Substitutions in a minibinder against a Steinernema Skp1-related protein

The target was a Skp1-related protein from Steinernema, or possibly one domain of it.

Target sequence: MDTEMAPEPEVFHTLTSKEGDEFQISAKALRQSIMLSTMLDDLNGDDDSKPATIPVDSISSEYLKKIVDWCEHHKEDAKPEKEPDMPNGVRPPPPKFDIPEWDKAYLTVDETDMYYLLIGVNFLEIPWLYRYLLKMVYCFS

Starting binder: MDEKEIRELEEIVREAVDAVKNGDKDDIKKVAEKMKKFLEKHKDVDIIYIIMNFKNPNLQLALIAFILAMKTKDEEKKKKLYKEIEEQVEKVFQ

Predicted starting complex, target first:
């Protein structure tokens, strides 16, 4: 059992969509996105306790909300690692994985929604969400 | 996975782009059959890694759009996905 520190107020950041709608994301959930982590670090330096507003102008509200809710569900997952550049060849195959049941249900959408979701997830660099979505495109066709 | 397999898939994607641009239903069907055969041939390989090893991200998204277009029965959604394929190719030439 982890020793619980005295609770700190949970920090939330604001993401603004293509349409200008605002979405709250917890600091933990934000860390599932490598791109958002980079943007936040550029804005705040080393101060993770400071709420920030991060524009996500390339992603519409419908898909941004879905991505944020996914990140909140997965906020306790390990932080993703950046995939290395591939100067000399092909990436090695990953360990095999299954899509968890919650993710299967949550990510079952029609084909056009799937495409636009993948664009947004690719932009935000959320590696496990991208892998789950690609597997759904490939395996459930 | 080796570079030959990636090159083969990239060629199928280029054929899909050409078929979609021309609007030739027969050519689109032929490319869709090629794609189905490729995916079946490589069902034991994690196709995710083949897709992620495309050097050109626009071709990667075009492939995904084509696979999704093959899956949908809705003609309006199919047309949307074909437009996305064309837009990804145009970005390659910018």
């Amino acid at each position: 059992m982890d020793t619980e520190m005295a609770p700190e107020p949970e920090v939330f950041h604001t993401l603004t969509s293509k349409e200008g709608d605002e979405f709250q994301i917890s600091a933990k959930a934000l860390r599932q996105s490598i791109m958002l982590s980079t943007m936040l670090d550029d804005l705040n330096g080393d101060d993770d306790s400071k709420p920030a507003t991060i524009p996500v102008d390339s992603i519409s509200s419908e898909y941004l909300k879905k991505i944020v809710d996914w990140c909140e569900h997965h906020k306790e997952d390990a932080k993703p690692e950046k995939e290395p550049d591939m100067p000399n060849g092909v990436r090695p195959p990953p360990p095999k994985f299954d899509i968890p049941e919650w993710d299967k249900a949550y990510l079952t959408v029609d084909e056009t929604d799937m495409y636009y979701l993948l664009i947004g997830v690719n932009f935000l660099e959320i590696p496990w969400l991208y892998r789950y979505l690609l597997k759904m495109v490939y395996c459930f066709s | 996975m080796d570079e030959k397999e990636i090159r083969e898939l990239e060629e199928i994607v280029r054929e899909a782009v050409d078929a979609v641009k021309n609007g030739d239903k027969d050519d689109i069907k032929k490319v869709a059959e090629k794609m189905k055969k490729f995916l079946e041939k490589h069902k034991d390989v994690d196709i995710i890694y083949i897709i992620m090893n495309f050097k050109n991200p626009n071709l990667q998204l075009a492939l995904i759009a084509f696979i999704l277009a093959m899956k949908t029965k809705d003609e309006e959604k199919k047309k949307k996905l074909y437009k996305e394929i064309e837009e990804q190719v145009e970005k390659v030439f910018q």

All structures and binding effects here were predicted from modelled interfaces, not measured.

The first trial was D2E+L39Y+Y49L+L68Y. Binder D2 grazed target V90, L39 held target Y138, Y49 lay on target R91, P92 and P94, and L68 contacted target E111, M114, Y115 and V137. Relative to the starting design, the substitutions greatly weakened the predicted association. The binder shifted, positions 2, 39 and 49 had no stable contacts, and Y68 kept only target E111 and Y115. Tyrosine may have been too bulky for the leucine's site.

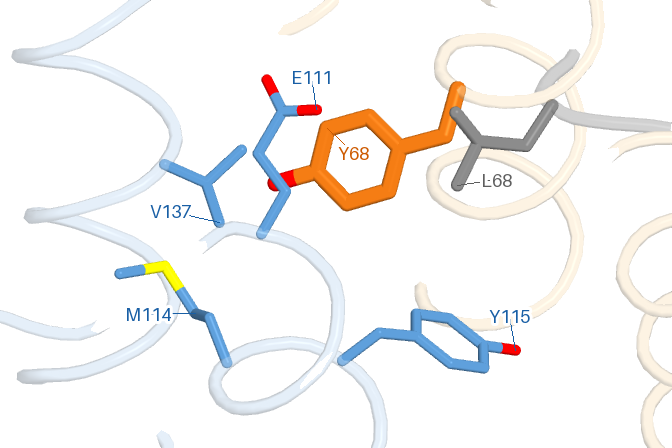
L68Y near target E111, M114, Y115 and V137, with the old binder laid onto the new pose, the old side chain gray, the new one orange and target residues blue. Each close-up shows one of several predicted models, with close polar atoms joined by dashes; the text goes by what most predictions agree on, which may be fewer bonds.

Trial 2 was I47V+N53Y+L68Y+E84Y. Binder I47 touched target Y138, N53 touched target M86 and R91, L68 sat against target M114 and its neighbours, and E84 lay on target Y115 and hydrogen-bonded to Y116. In this variant, the predicted hold was much weaker. No reliable placement emerged, so contacts could not explain the result, though L68Y was again involved.

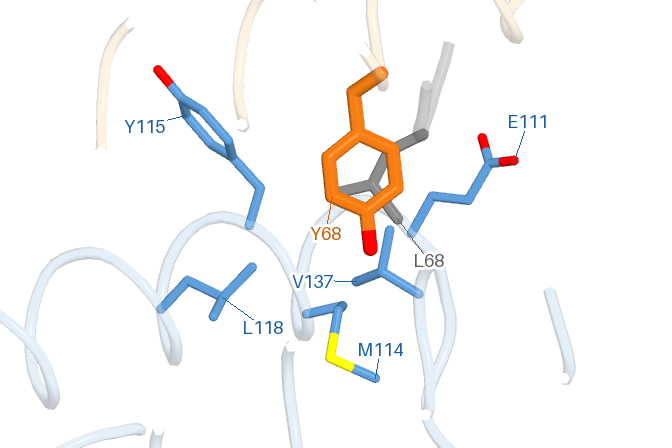
L68Y with target E111, M114, Y115, L118 and V137.

Trial 3, N53Y+L81Y, replaced the binder asparagine beside target M86 and R91 and the leucine on target T112 and Y115. The predicted call was worse. The binder moved, Y53 kept only target R91, and Y81 hydrogen-bonded to target T112 but left Y115. The rings may have displaced the binder, since its T72 also lost its packing against target E111.

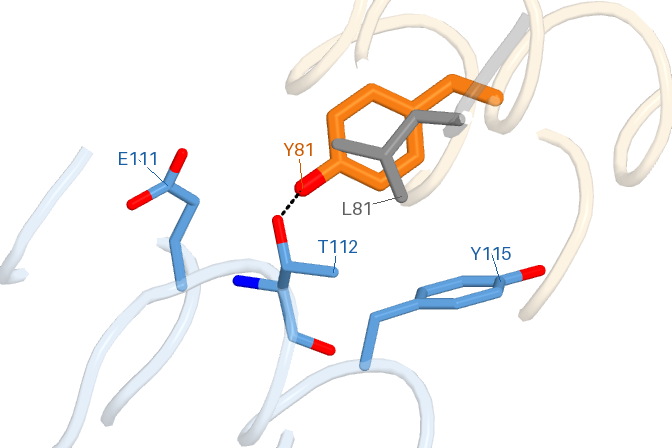
L81Y with target E111, T112 and Y115.

Trial 4 was I48M+L68I. Binder I48 rested on target F97, L134 and K135, and L68 on target E111, M114, Y115 and V137. Relative to the running best, the pair sharply weakened the predicted association. M48 touched target R131 and L134 but lost F97 and K135, while I68 lost target M114. Both replacements were hydrophobic, suggesting that shape mattered as well.

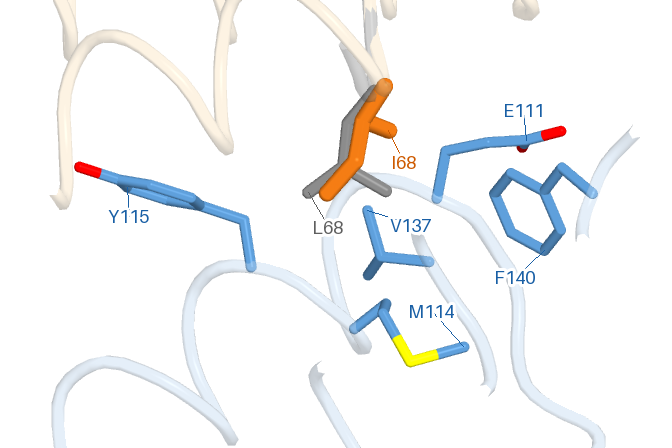
L68I with target E111, M114, Y115, V137 and F140.

Trial 5 was D2I+K77R. Binder D2 brushed target V90, while K77 lay against target D110 and T112, forming a salt bridge with D110. In this variant, the predicted hold was essentially unchanged, and the starting design remained the running best. I2 stayed marginal, and R77 bridged to both target D110 and E111. Either positive side chain apparently suited this acidic patch.

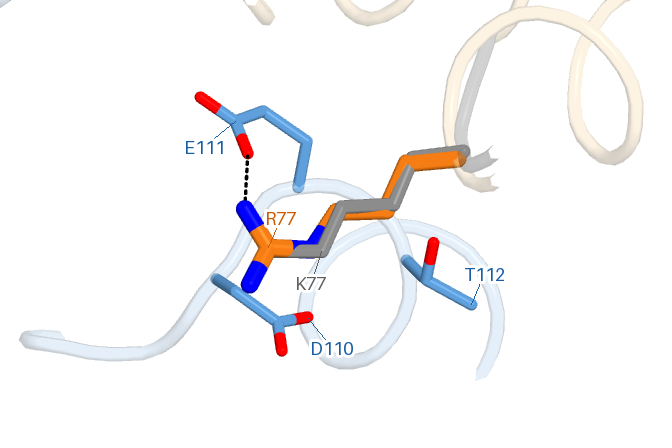
K77R with target D110, E111 and T112.

Trial 6, D46E+A65W, changed a binder aspartate that skimmed target P94 and an alanine against target Y115. The predicted call was much worse. E46 found no lasting partner. W65 still touched target Y115, but binder T72 and K77 lost their packing on target E111 and T112, respectively. The large indole plausibly wedged the surfaces apart.

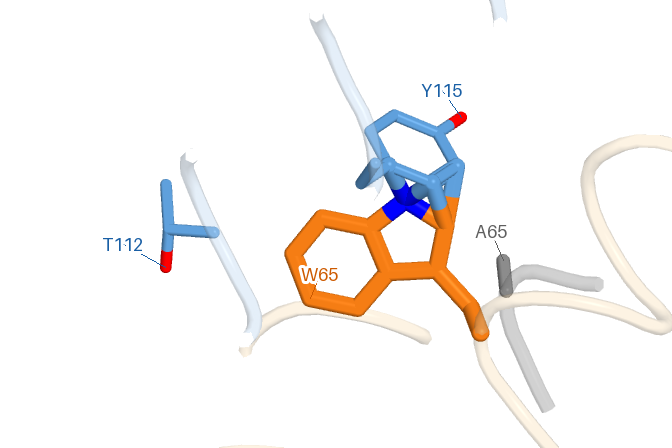
A65W with target T112 and Y115.

Trial 7 was A65V+E84I. Both original binder residues touched target Y115, and E84 also hydrogen-bonded to target Y116. Relative to the running best, the pair greatly weakened the modelled association. Both replacements met target Y115, but Y116 was released and binder L81 came off Y115. Even valine may have crowded position 65, although the lost hydrogen bond could also have contributed.

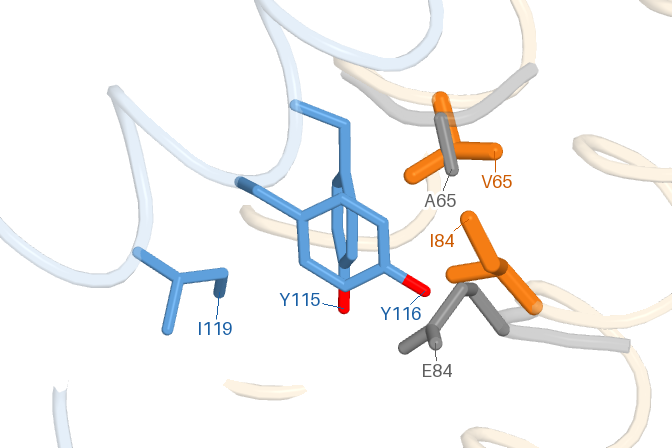
E84I and A65V with target Y115, Y116 and I119.

Trial 8 was L68A+K71H+E84D+Q88V. Binder L68 lay among target E111, M114, Y115 and V137, with K71 loosely alongside, while E84 and Q88 hydrogen-bonded to target Y116 and Y115, respectively. In this variant, the predicted hold was far weaker. A68 and H71 touched only target E111, D84 kept its hydrogen bond, and V88 lost contact. Alanine probably left a hydrophobic gap, though the other substitutions shared the uncertainty over cause.

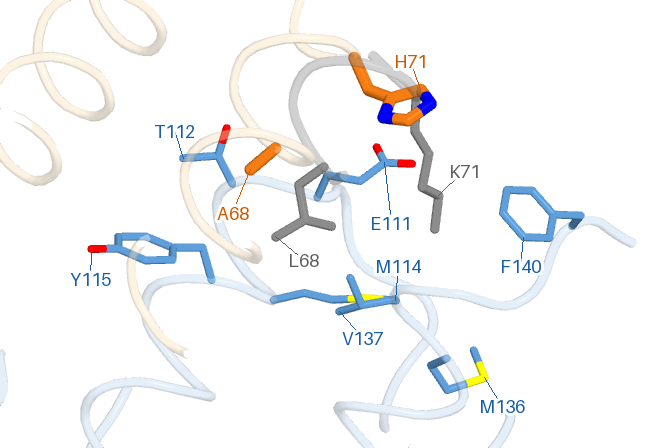
L68A and K71H with target E111, M114, Y115, V137 and F140.

Trial 9 was M1K+K77N+L81E+E84M. Binder M1 grazed target V90, K77 paired with target D110, L81 covered target T112 and Y115, and E84 bonded to target Y116. The predicted call was much worse. K1 was disengaged, N77 and E81 hydrogen-bonded to target T112, and M84 touched target Y115 and Y116 without bonding. The salt bridge was gone, and E81 may have added unwelcome charge near the target's acidic patch.

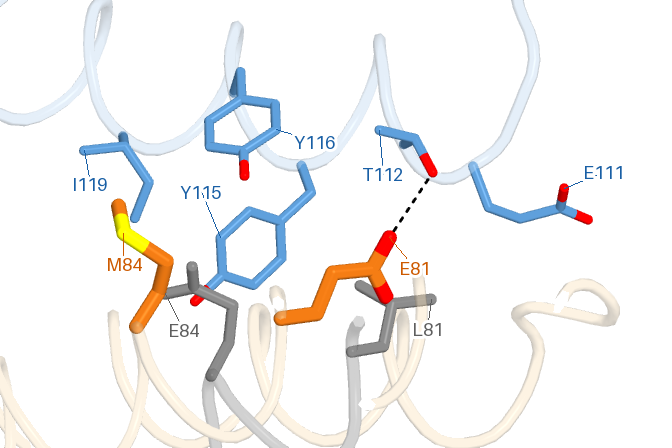
L81E and E84M with target E111, T112, Y115 and Y116.

Trial 10 was L61M+T72S. Binder L61 scarcely reached target Y115 and I119, and T72 hydrogen-bonded to target E111. Relative to the running best, the pair strengthened the predicted association, and both substitutions were carried forward. M61 settled against target Y115, L118 and I119, while S72 preserved the hydrogen bond. Methionine's reach probably filled spare hydrophobic space, although it was not tested alone.

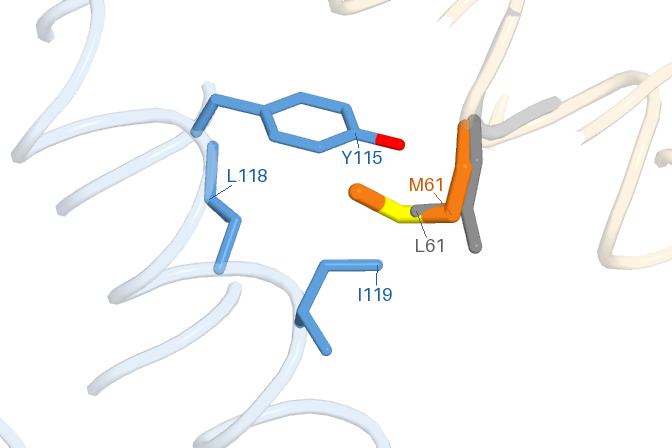
L61M with target Y115, L118 and I119.

Trial 11 was E3L+Y49H+M61F+K77R. Binder E3 skimmed target N88 and V90, and Y49 bonded to the target R91 backbone beside P92, P93 and P94. Binder M61 touched target Y115, L118 and I119, and K77 by now bridged to target D110 and E111. In this variant, the predicted hold was stronger, and it became the running best.

L3 rested on target V90, H49 kept the backbone bond and target P93, F61 added target N122, and R77 retained the salt bridges. Binder K71 also bonded to the target M136 backbone. Fuller packing at 3 and 61 was a plausible reason, but no substitution was isolated.

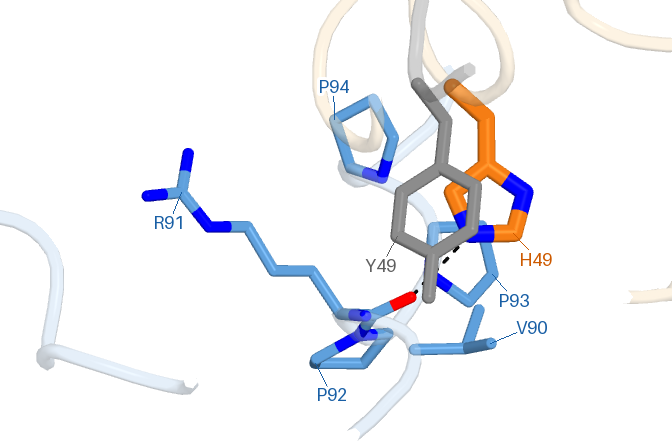
Y49H with target V90, R91, P92, P93 and P94.

Trial 12 was I48V+E84K. Binder I48 contacted target F97, L134 and K135, and E84 contacted target Y115 and Y116. The predicted call was worse. V48 exchanged target F97 for R131, as methionine had, suggesting that isoleucine fitted better. K84 kept the hydrogen bond to target Y116, but binder K80 left that residue, perhaps repelled by its newly positive neighbour.

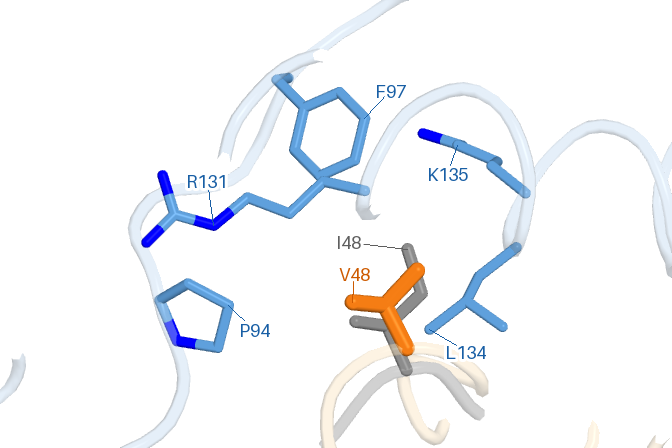
I48V with target F97, R131, L134 and K135.

Trial 13 was K55F+I67R+L68I+E84I. Binder K55 bonded to the target M86 backbone, I67 touched target V137 and Y138, L68 spanned target E111, M114, Y115 and V137, and E84 bonded to target Y116. Relative to the running best, the set greatly weakened the predicted association. The binder shifted, F55 disengaged, I68 lost target E111 and Y115, and I84 lost target Y116. New hydrogen bonds from R67 to target V137 and S141 apparently could not compensate.

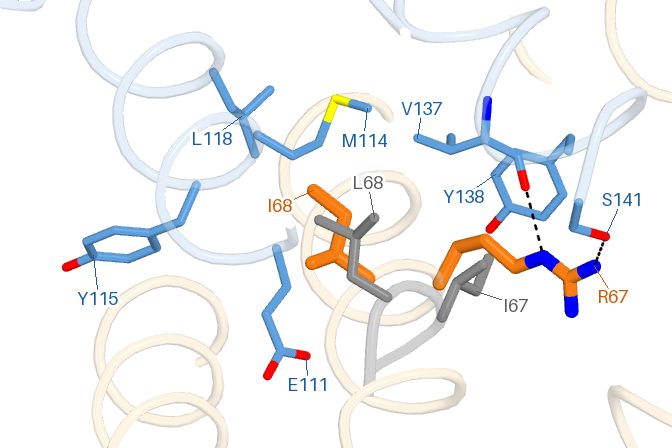
L68I and I67R with target M114, Y115, V137, Y138 and S141.

Trial 14 was I51V+M52Q+R77E+E84K. Binder I51 touched target L134 and Y138, M52 held target R91 and P94, R77 paired with target D110 and E111, and E84 bonded to target Y116. In this variant, the predicted hold was weaker. V51 and Q52 made only glancing contact, while K84 kept its bond. E77 hydrogen-bonded to target E111 and T112 but put negative charge beside D110 and E111. Repulsion and looser packing probably both contributed.

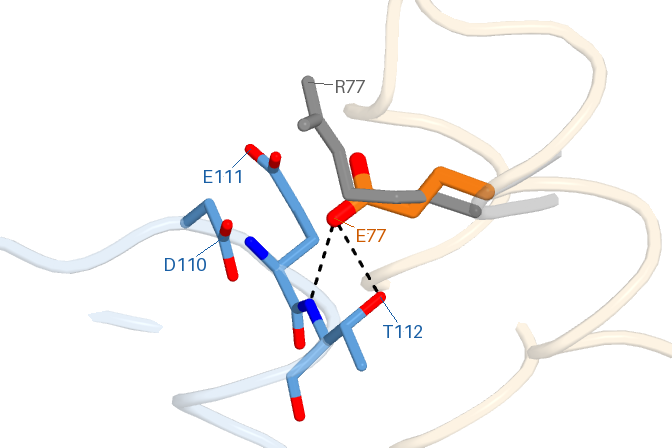
R77E with target D110, E111 and T112.

Trial 15 was I47V+N53A+F61L+I64E. Binder I47 touched target Y138, N53 held target V90 and R91, F61 covered target Y115, L118, I119 and N122, and I64 met target L134. The predicted call was worse. V47 kept its contact, A53 lost its partners, and L61 reached only target I119. E64 hydrogen-bonded to target Y138 but lay against L118 and V137, where burying a charge was probably costly.

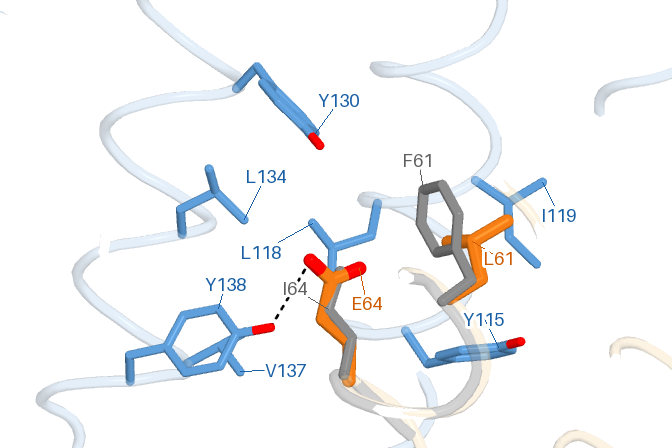
I64E and F61L with target Y115, L118, I119, L134, V137 and Y138.

Trial 16, L63Y+R77N, replaced the binder leucine on target Y138 and the arginine paired with target D110 and E111. Relative to the running best, the pair sharply weakened the predicted association. Y63 found no stable contact, and N77 offered hydrogen bonds to target D110 and T112 in place of salt bridges. Lost charge alone seemed an incomplete explanation, since the variant with glutamate at 77 had suffered less.

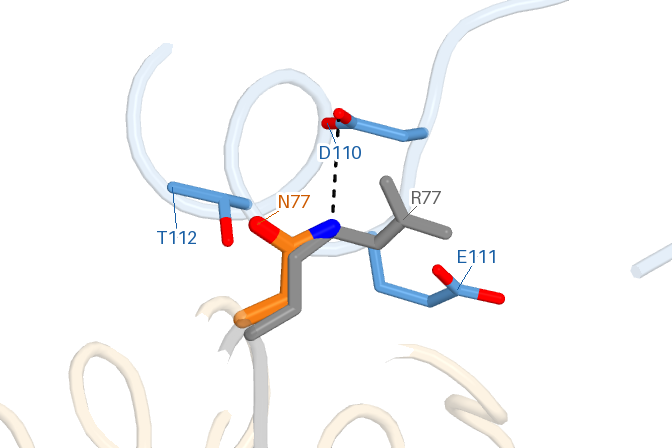
R77N with target D110, E111 and T112.

Trial 17 was D46F+A65W+S72R+E84M. Binder D46 had no regular partner, A65 touched target Y115, and S72 and E84 hydrogen-bonded to target E111 and Y116, respectively. In this variant, the predicted hold was much weaker. F46 stayed unengaged, R72 formed a salt bridge with target E111, and M84 lost target Y116. W65 met target Y115 and L118 while binder F61 lost Y115, again suggesting crowding.

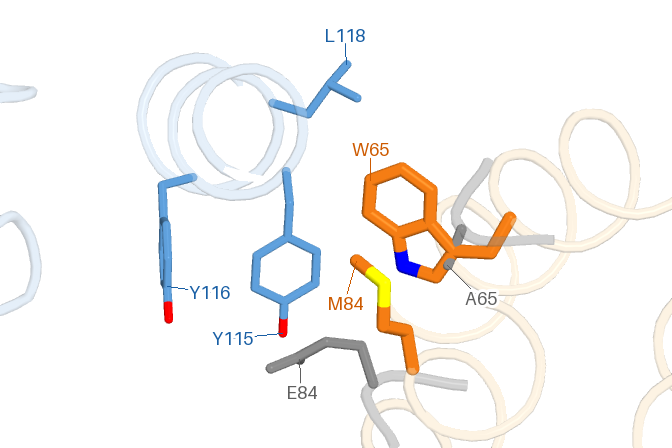
E84M and A65W with target Y115, Y116 and L118.

Trial 18 was L63F+I67V+L81E+Q88E. Binder L63 and I67 shared target Y138, with I67 also on V137. Binder L81 touched target E111, T112 and Y115, and Q88 bonded to that tyrosine. The predicted call was far worse. The binder could not be placed with confidence, leaving the cause unresolved, although an aromatic at 63 and glutamate at 81 had each accompanied earlier losses.

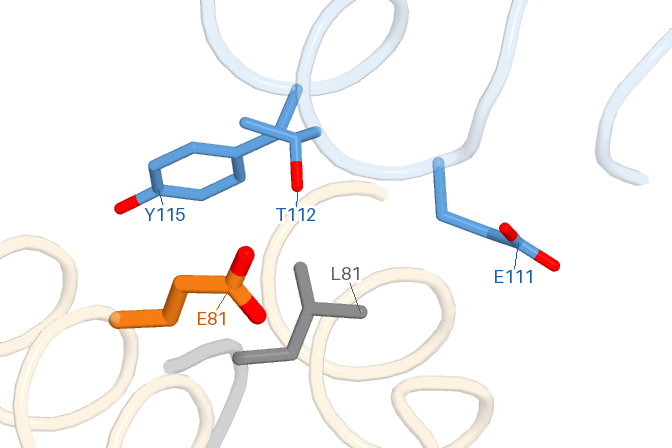
L81E with target E111, T112 and Y115.

Trial 19 was I64W+L81I. Binder I64 rested on target L134, and L81 on target E111, T112 and Y115. Relative to the running best, the pair greatly weakened the predicted association. W64 spread over target L118, L134, V137 and Y138, while I81 kept only target Y115. Binder Q60 and K71 lost their hydrogen bonds to target Y130 and M136, so tryptophan may have gained its contacts at its neighbours' expense.

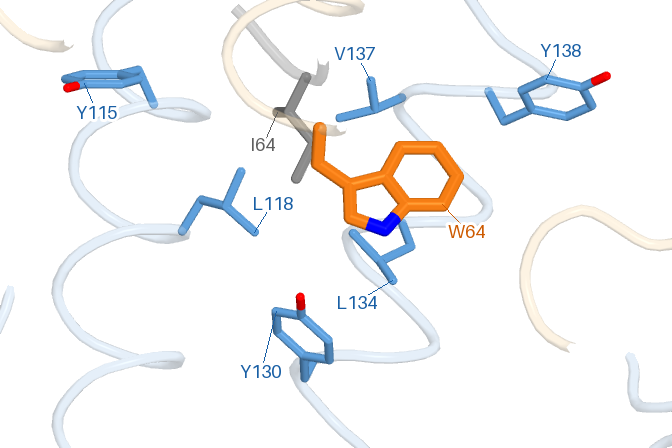
I64W with target L118, Y130, L134, V137 and Y138.

The overall best was the design from trial 11, carrying E3L+Y49H+L61F+T72S+K77R relative to the start. Its interface was modelled with confidence, and it was predicted to bind far better than the starting design.

Final binder: MDLKEIRELEEIVREAVDAVKNGDKDDIKKVAEKMKKFLEKHKDVDIIHIIMNFKNPNLQFALIAFILAMKSKDEERKKKLYKEIEEQVEKVFQ

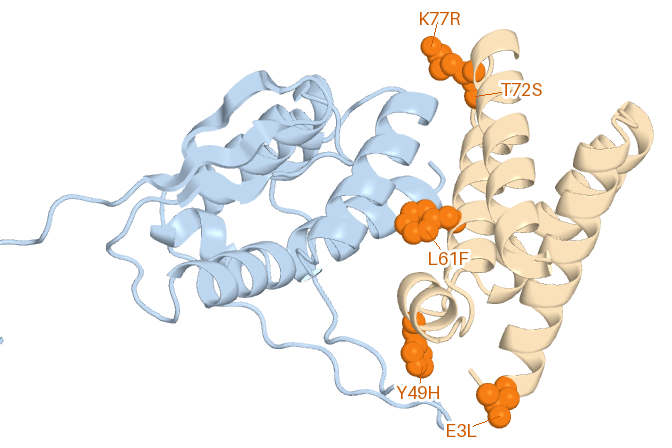
The whole final complex, with the target pale blue, the binder pale orange and side chains differing from the start as orange spheres.

Because substitutions always came in groups, preferences at single positions remained inferences. At the centre, the predictions favored closely fitted hydrophobic side chains. Binder position 61 did best with phenylalanine or methionine against target Y115, L118 and I119, with alanine at 65 and leucine at 68 and 81 also meeting target Y115. Binder I48, I51, L63, I64 and I67 covered the surface around target L134, V137 and Y138, with I48 reaching F97.

Around that centre, the predictions favored lysine or arginine at binder position 77 facing target D110 and E111, a small hydroxyl side chain at 72 for target E111, and E84 and Q88 for the target's Y116 and Y115. Binder H49, M52 and N53 held the target loop around R91 through backbone hydrogen bonds and packing, with L3 nearby on target V90.

The predictions disfavored extra bulk at binder positions 63, 64 and 65, glutamate at 64, loss of positive charge at 77, and every replacement tried at 48, 68, 81 and 84. New contacts generally did not pay when established ones were lost with them.